How does a small helical protein hold on to a surface that mixes charges, exposed backbone and scattered hydrophobic side chains? Water already satisfies the polar groups, so a binder has to offer them well-placed partners while fitting against the greasy spots in between. That is our problem on a Cache domain-containing protein from Pseudomonadota.

Here is the target: MGTPEEAQAMSQKAAALVNEKGEEAFGVFAAKDGGFIEKDLYVFCMDLEGNMLSHAVKPDLVGKNLKDFNKYGDHLFQDMIKVASDSGEGWVDYKWPYPGSDEVKDKTSYIIKNDKGFFCGVGAYK

And here is our starting minibinder, 78 residues long: QNIFEKMQKEMKKVGSQEKMYLIFKKYLKEYPDKIEEMKKAVEEYYGISLEEYAESMERAYKIAKKRKEKREKEKLNQ

Here is the predicted structure of the unmutated complex.
């Protein structure tokens, strides 16, 4: 399993790529060999209105507004938007299904707002 | 290498959701004999149907276009 340290490092790398390439980074995040899918680590990106912009594992979420999503008992995307808006970056704890499974686990993601006006995150399961 | 992996490599190069959607549509049009292979690969890789994947790509395209138009308007107003 990926660690919080590995998740933070990948999140920082993702933010740097977005600051360089803008939304052209999304194809790199989605690619198996792009350097942003490793163990159970992957990148997701969301705008400050709650619209999913990119999701390496669950592409069916892309284009949906998830601001009010609370299926697993928390308002995780509201928490992320607040961190991105208020602090620019930080950790958010939430519950999320493990990739390829229906098992909902505790997860922590490091969220970073980029200079393109949205944020990306990478999470580690606890 | 299957048709989905070939498409993903091309999508990686262009990167944006707008251009990736155009590549997806190109592959469906140019490789009709490989649609079943595409369905199987998408189901294996993402666990969703090709139809669900297509719908997500179209949604992503629309959002990407809207965001691009907003950026272009903001540049004209500077």
């Amino acid at each position: 399993m990926g660690t919080p340290e590995e998740a933070q490092a990948m999140s920082q790398k993702a933010a740097a790529l977005v600051n360089e390439k803008g939304e052209e980074a999304f194809g790199v995040f989605a690619a198996k060999d792009g350097g942003f899918i490793e163990k159970d680590l992957y990148v997701f990106c969301m705008d400050l209105e709650g619209n999913m912009l990119s999701h390496a594992v669950k592409p069916d979420l892309v284009g949906k507004n998830l601001k009010d999503f609370n299926k697993y008992g928390d308002h995780l995307f509201q928490d992320m938007i607040k961190v991105a808006s208020d602090s620019g970056e930080g950790w958010v704890d939430y519950k999320w299904p493990y990739p390829g499974s229906d098992e909902v686990k505790d997860k922590t993601s490091y969220i970073i707002k980029n200079d393109k006006g949205f944020f990306c995150g990478v999470g580690a399961y606890k | 290498q299957n048709i989905f992996e070939k498409m993903q490599k091309e999508m990686k190069k262009v990167g944006s959701q707008e251009k990736m959607y155009l590549i997806f549509k190109k592959y469906l049009k140019e490789y009709p004999d490989k649609i079943e292979e595409m369905k199987k690969a998408v189901e294996e890789y993402y666990g969703i149907s090709l139809e669900e994947y297509a719908e997500s790509m179209e949604r992503a395209y629309k959002i990407a276009k809207k965001r691009k138009e907003k950026r272009e308007k903001e540049k004209l107003n500077q």

Every structure and outcome here comes from a computer model, with nothing measured at the bench. Each candidate is built on the best design so far and compared with it, and the residues being changed always belong to the binder.

## Candidate 1: Y53S+R67Q

Predicted binding after Y53S+R67Q is far worse than that of the starting design. In helix 4, Y53 rests against target P59, while R67 lies on target L53 and forms a salt bridge with target E23. The candidate has no reliable pose, so we can only infer that losing the ring, the charge or both is costly.

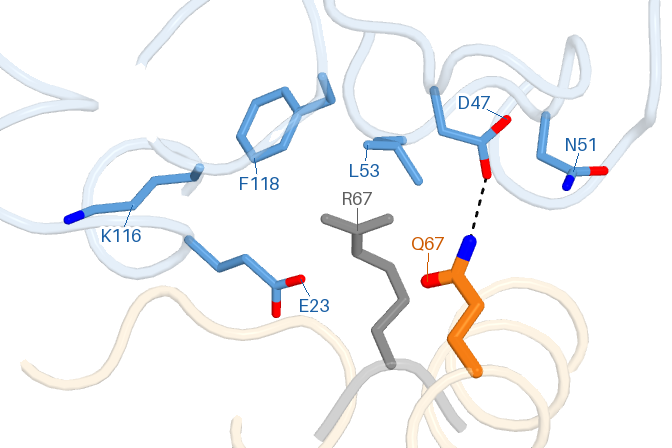
R67Q near target E23 and L53, with the old side chain gray, the new one orange and target residues blue. Only one of the repeated predictions is pictured each time, with dashes for its possible hydrogen bonds; the text goes by what most predictions agree on, which may be fewer bonds.

## Candidate 2: R59K+A64P

R59K+A64P severely compromises predicted affinity, and again the model cannot place the binder with confidence. R59 hydrogen-bonds to the backbone of target D60 and V62; lysine keeps the charge but lacks arginine's broad array of donors. A64 only grazes target E23, but proline there could disrupt helix 4. Either change may be responsible.

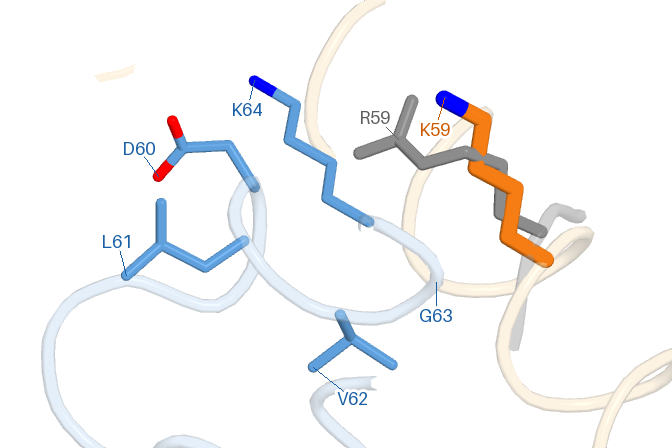
R59K beside target D60, V62, G63 and K64.

## Candidate 3: K12R+Q17S+S56H

Honestly, K12R+Q17S+S56H looks like a big step backward in the prediction. Originally, K12 in helix 1 pairs with target D33, and Q17 in helix 2 and S56 in helix 4 hydrogen-bond to the backbone of target L53 and P59, respectively. Histidine might crowd the serine's spot, but without a trustworthy pose we cannot tell. We still keep the starting design.

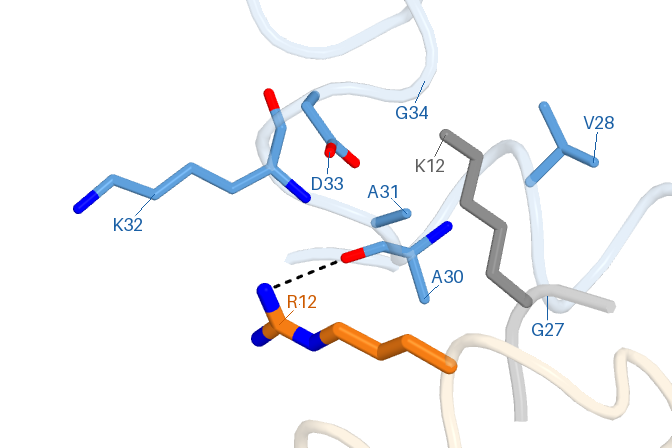
K12R with target G27, V28, A31 and D33.

## Candidate 4: E58K+A60G

Once E58K+A60G is made, the modelled interaction is strengthened. Both sit in helix 4, where position 58 has no lasting target contact and position 60 only brushes target V62, before and after. Binder M20 even loses its contact with target F26, so the contacts don't explain the gain. We carry both changes forward.

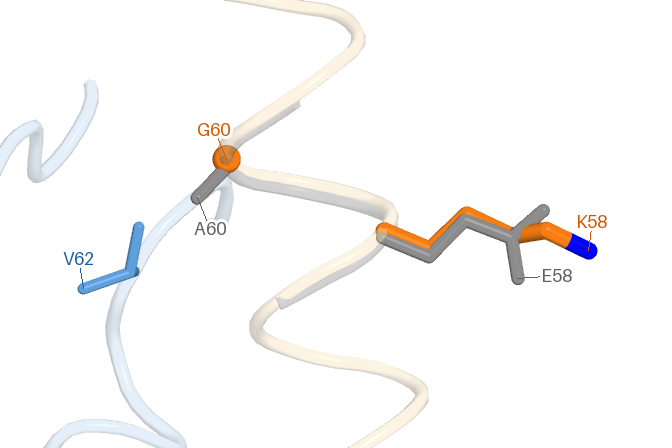
A60G and E58K, shown with target V62.

## Candidate 5: K19L+M20L

K19L+M20L sharply weakens predicted binding. In helix 2, leucine cannot maintain K19's salt bridge to target E24, while L20 meets target G27 just as methionine does. Binder K12 also shifts from target G27 to G34. The lost charge pair is one suspect, the branched shape of L20 another.

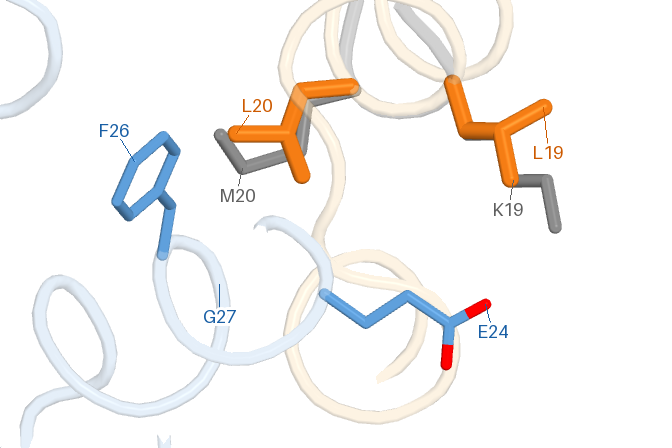
M20L and K19L near target E24, F26 and G27.

## Candidate 6: Y46F+R59M

Computed binding after Y46F+R59M is worse than that of the best design so far. Without its hydroxyl, residue 46 in helix 3 keeps target P59 but loses V57. Methionine at 59 gives up both backbone hydrogen bonds and merely skims target V62 and G63. Nonpolar stand-ins apparently do only part of the job.

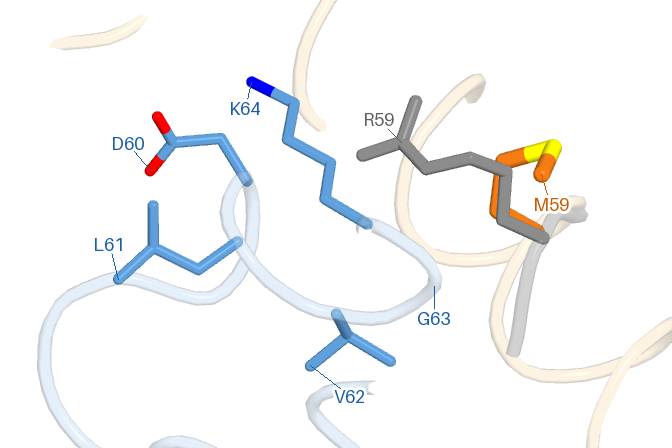
R59M alongside target D60, V62, G63 and K64.

## Candidate 7: K12L+Y45H+R59V

K12L+Y45H+R59V badly compromises modelled affinity. L12 still lies against target V28 and A31 but loses D33, H45 in helix 3 lets go of target K32, and V59 cannot make arginine's hydrogen bonds. Binder K19 and S56 lose their polar contacts too. With damage this widespread, no single change can take the blame.

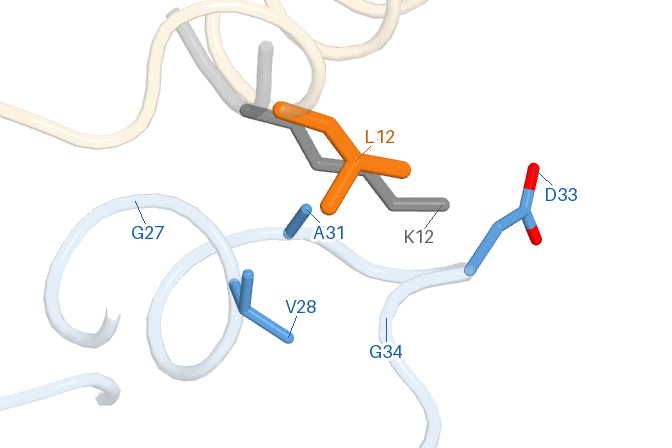
K12L with target V28, A31, D33 and G34.

## Candidate 8: Q17L+G60A

Q17L+G60A looks like a step backward in the model. L17 trades a hydrogen bond to the backbone of target L53 for nonpolar contact with target F26 and L53. A60 still just brushes target V62. Since G60A undoes half of candidate 4, the glycine may matter, though Q17L clouds that comparison.

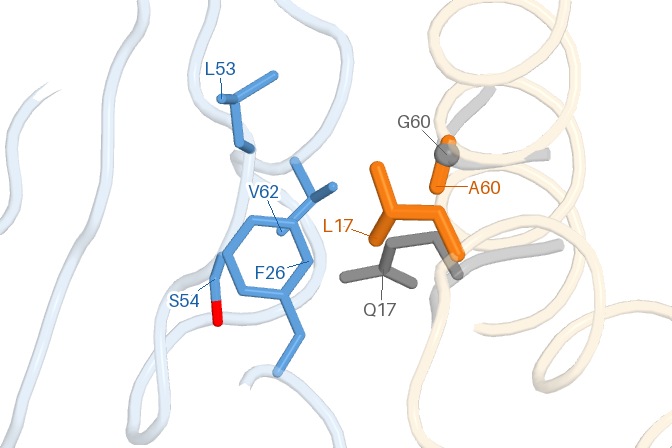
Q17L and G60A near target F26, L53 and V62.

## Candidate 9: S56N+R67H

With S56N+R67H, the predicted interaction is heavily undermined, leaving no dependable pose. S56 sits against target P59 and D60, where asparagine may be too bulky. R67 reaches target E23 and the backbone of target K116, and the shorter, mostly neutral histidine is unlikely to do the same.

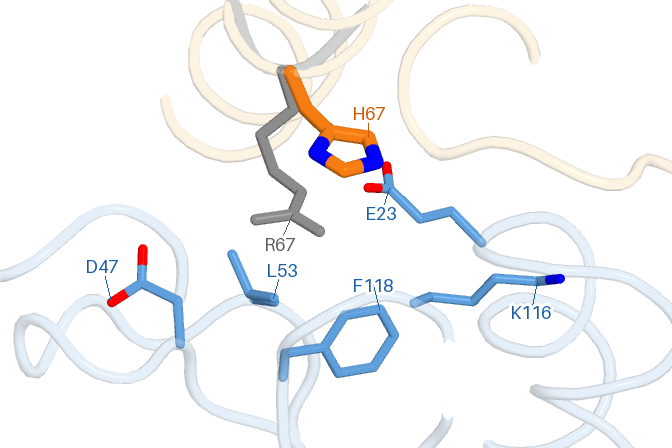
R67H laid onto the earlier design's pose, with target E23, D47, L53 and K116.

## Candidate 10: S16T+I63L

S16T+I63L improves predicted binding, and we keep both changes. In the loop before helix 2, threonine's extra methyl accompanies contact with target E23 as well as E24. L63 in helix 4 keeps target G63 but loses N51, and binder M20 regains target F26. A closer fit may explain the gain. Notice that binder K19 loses its salt bridge here, so that bridge seems dispensable.

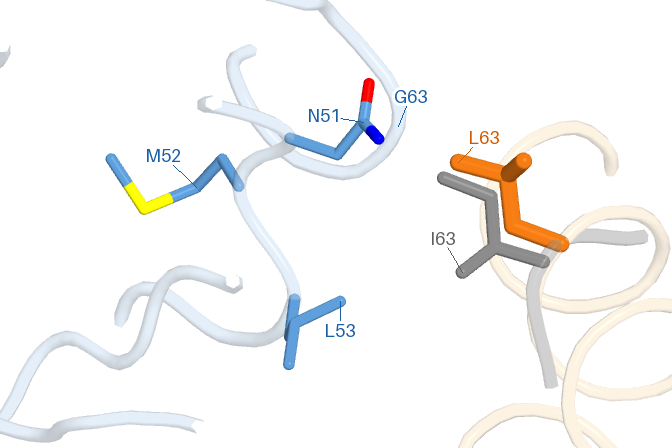
I63L with target N51, L53 and G63.

## Candidate 11: Q17P+Y45R

Predicted binding after Q17P+Y45R is on par with that of the best design so far. P17 gives up the hydrogen bond to target L53 but nestles against target E23 and F26. R45 replaces tyrosine's glancing contacts with a hydrogen bond to the backbone of target A30 and packing against K32. Binder Q8 loses its own bond to that A30, so gains and losses may cancel. We adopt neither change.

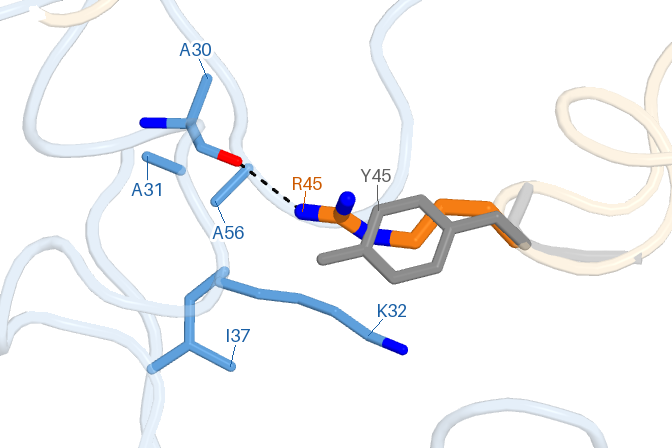
Y45R beside target A30, K32 and I37.

## Candidate 12: I23V+S56A

I23V+S56A boosts predicted affinity. Position 23 in helix 2 stays off the interface. A56 sheds serine's hydrogen bond to target P59 but remains against target D60, and binder L63 now reaches target N51 and L53. Recalling histidine and asparagine at 56, I would infer that small size matters more than hydrogen bonding, though I23V may contribute. Both changes stay.

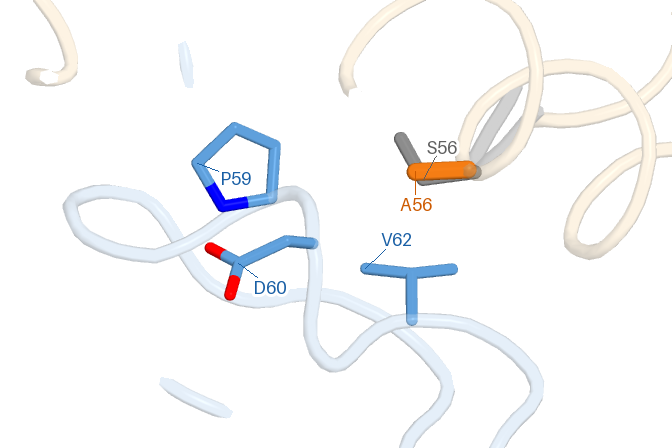
S56A next to target P59, D60 and V62.

## Candidate 13: E5D+Q8L+M11F

Honestly, E5D+Q8L+M11F looks like an improvement in the prediction. In helix 1, two faint contacts with target K32 firm up: D5 forms a salt bridge and L8 packs against it. That suits lysine, with its charged tip on a hydrocarbon stalk. F11, like methionine, only grazes target G27, and binder Y46 gains target V57. All three changes go forward and share the credit.

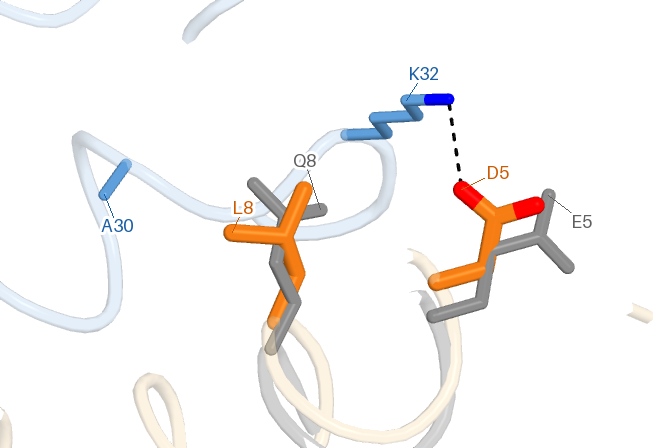
Q8L and E5D with target A30 and K32.

## Candidate 14: Y46D+R59M

Once Y46D+R59M is made, the computed interaction is greatly undermined. D46 touches target P59 but loses V57, bringing a charge to a nonpolar patch, and M59 again forfeits the backbone hydrogen bonds. Binder L8 and A56 lose their packing as well, and R67 loses a salt bridge to target D47, suggesting that the disturbance spreads.

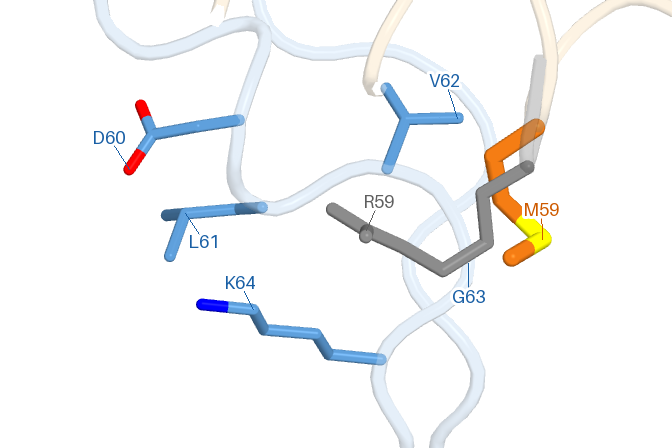
R59M against target D60, V62, G63 and K64.

## Candidate 15: M20L+I48K

M20L+I48K weakens predicted binding. K48, in the loop after helix 3, keeps isoleucine's contact with target D60 and adds a salt bridge, while L20 settles more firmly on target G27. The contacts look better, so they don't account for the result. M20L also appears in candidate 5, which makes it a suspect, but no more than that.

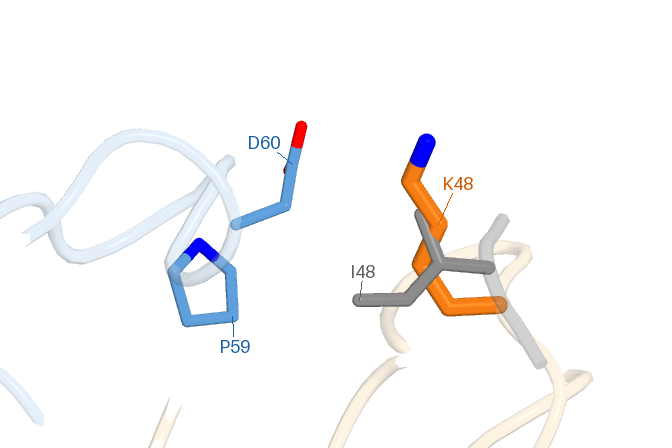
I48K near target P59 and D60.

## Candidate 16: L8A+Y46D

Modelled binding after L8A+Y46D is worse than that of the best design so far. Alanine no longer reaches target K32, and D46 again loses target V57. Candidate 14 has the same parent and also carries Y46D, yet falls further, which suggests that R59M costs more than L8A.

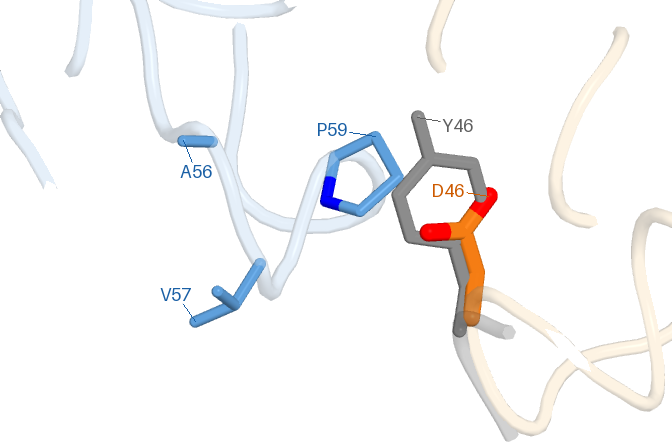
Y46D with target A56, V57 and P59.

## Candidate 17: K12M+Q17H

K12M+Q17H spares predicted affinity. M12 loses the salt bridge to target D33 but keeps V28 and A31 and adds G34. H17 exchanges the hydrogen bond to target L53 for contact with target F26 and V62. Packing can apparently stand in for both polar contacts, but with no gain we leave these changes behind.

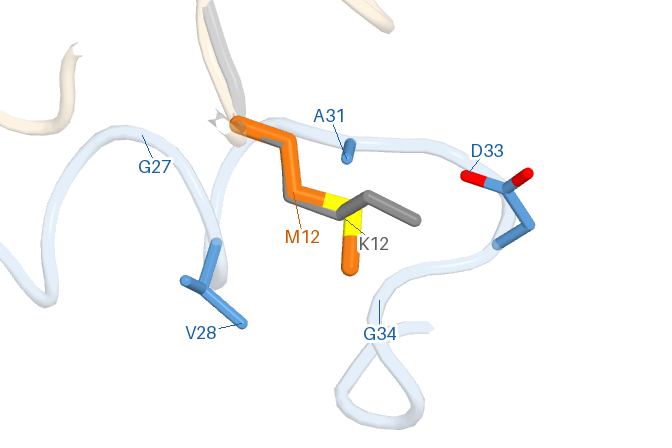
K12M among target V28, A31, D33 and G34.

## Candidate 18: K12P+K68R

In the model, K12P+K68R looks like a wash. P12 drops target D33 but lies against target G27, V28 and A31, and binder F11 closes in on that G27. Position 68 in helix 4 stays clear of the target. Proline is probably tolerated because position 12 is near the end of helix 1. Our design stays as it is.

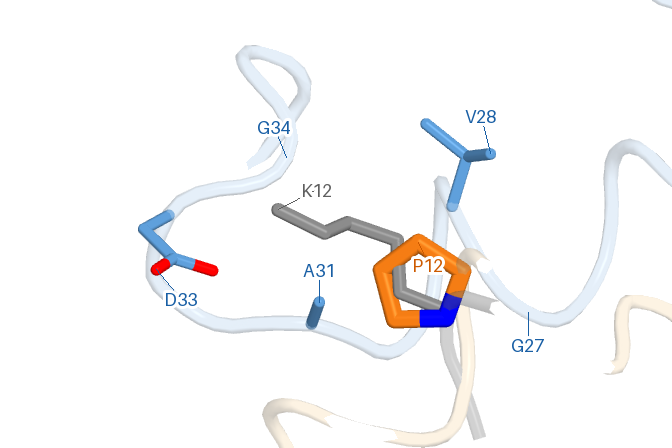
K12P with target G27, V28, A31 and D33.

## Candidate 19: Y46V+R67Y

With Y46V+R67Y, the predicted interaction is undermined. V46 keeps target P59 but misses V57. Y67 hydrogen-bonds to target D47 and N51, yet surrenders arginine's salt bridges to target E23 and D47 and its packing on L53. Neutral hydrogen bonds may be a poor exchange in this acidic corner, although V46 could also explain the loss.

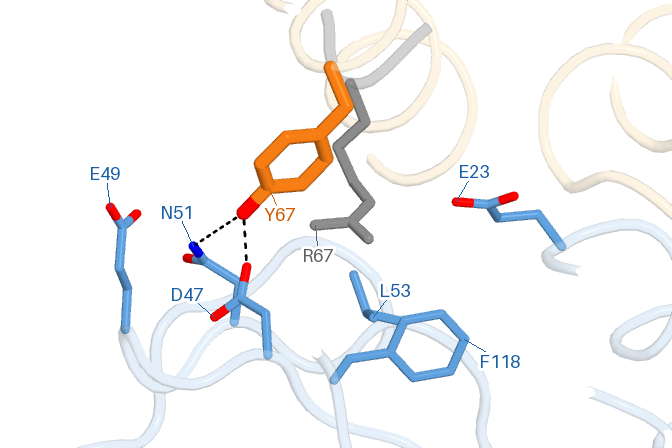
R67Y near target E23, D47, N51 and L53.

## What this target wants

The best design overall is candidate 13, which accumulates E5D+Q8L+M11F+S16T+I23V+S56A+E58K+A60G+I63L. Its interface is modelled with confidence, and it is predicted to bind far better than the starting design.

Here is its sequence: QNIFDKMLKEFKKVGTQEKMYLVFKKYLKEYPDKIEEMKKAVEEYYGISLEEYAEAMKRGYKLAKKRKEKREKEKLNQ

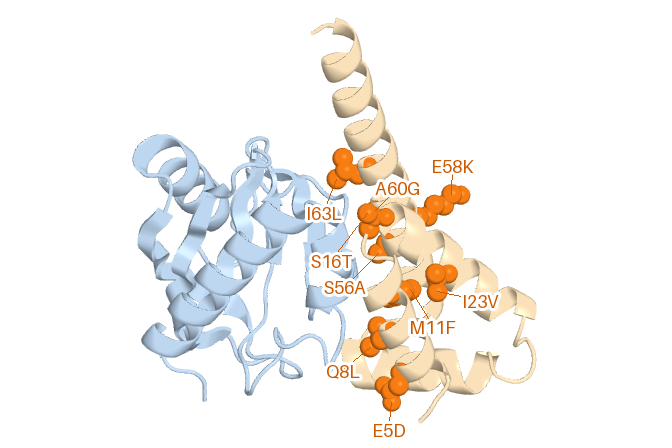
The whole final complex, with the target pale blue, the binder pale orange and the side chains that differ from the start as orange spheres.

Every candidate combines changes, so these lessons are inferences. The predictions favor arginine at binder position 59 to hydrogen-bond to the backbone of target D60 and V62, arginine at 67 to pair with target E23 and D47, and tyrosine at 46 to span target V57 and P59. Every candidate that replaces one of these fares worse. Around them, binder Y53 rests on target P59, R71 pairs with target E23, and G15 bonds backbone to backbone with target G27, though the last two are never varied.

The predictions also favor a small residue at binder position 56, glycine at 60, threonine at 16, leucine at 63, and an acid at 5 with a hydrophobic partner at 8 to hold target K32. Binder positions 12 and 17 are more forgiving: some replacements that pack well break even, although leucine at either appears only in losing candidates.

What they discourage is bulk at 56, proline within helix 4, leucine at 20, and trading away the tyrosine at 46 or the arginines at 59 and 67. And as candidate 15 shows, an extra salt bridge alone is no promise of better predicted binding.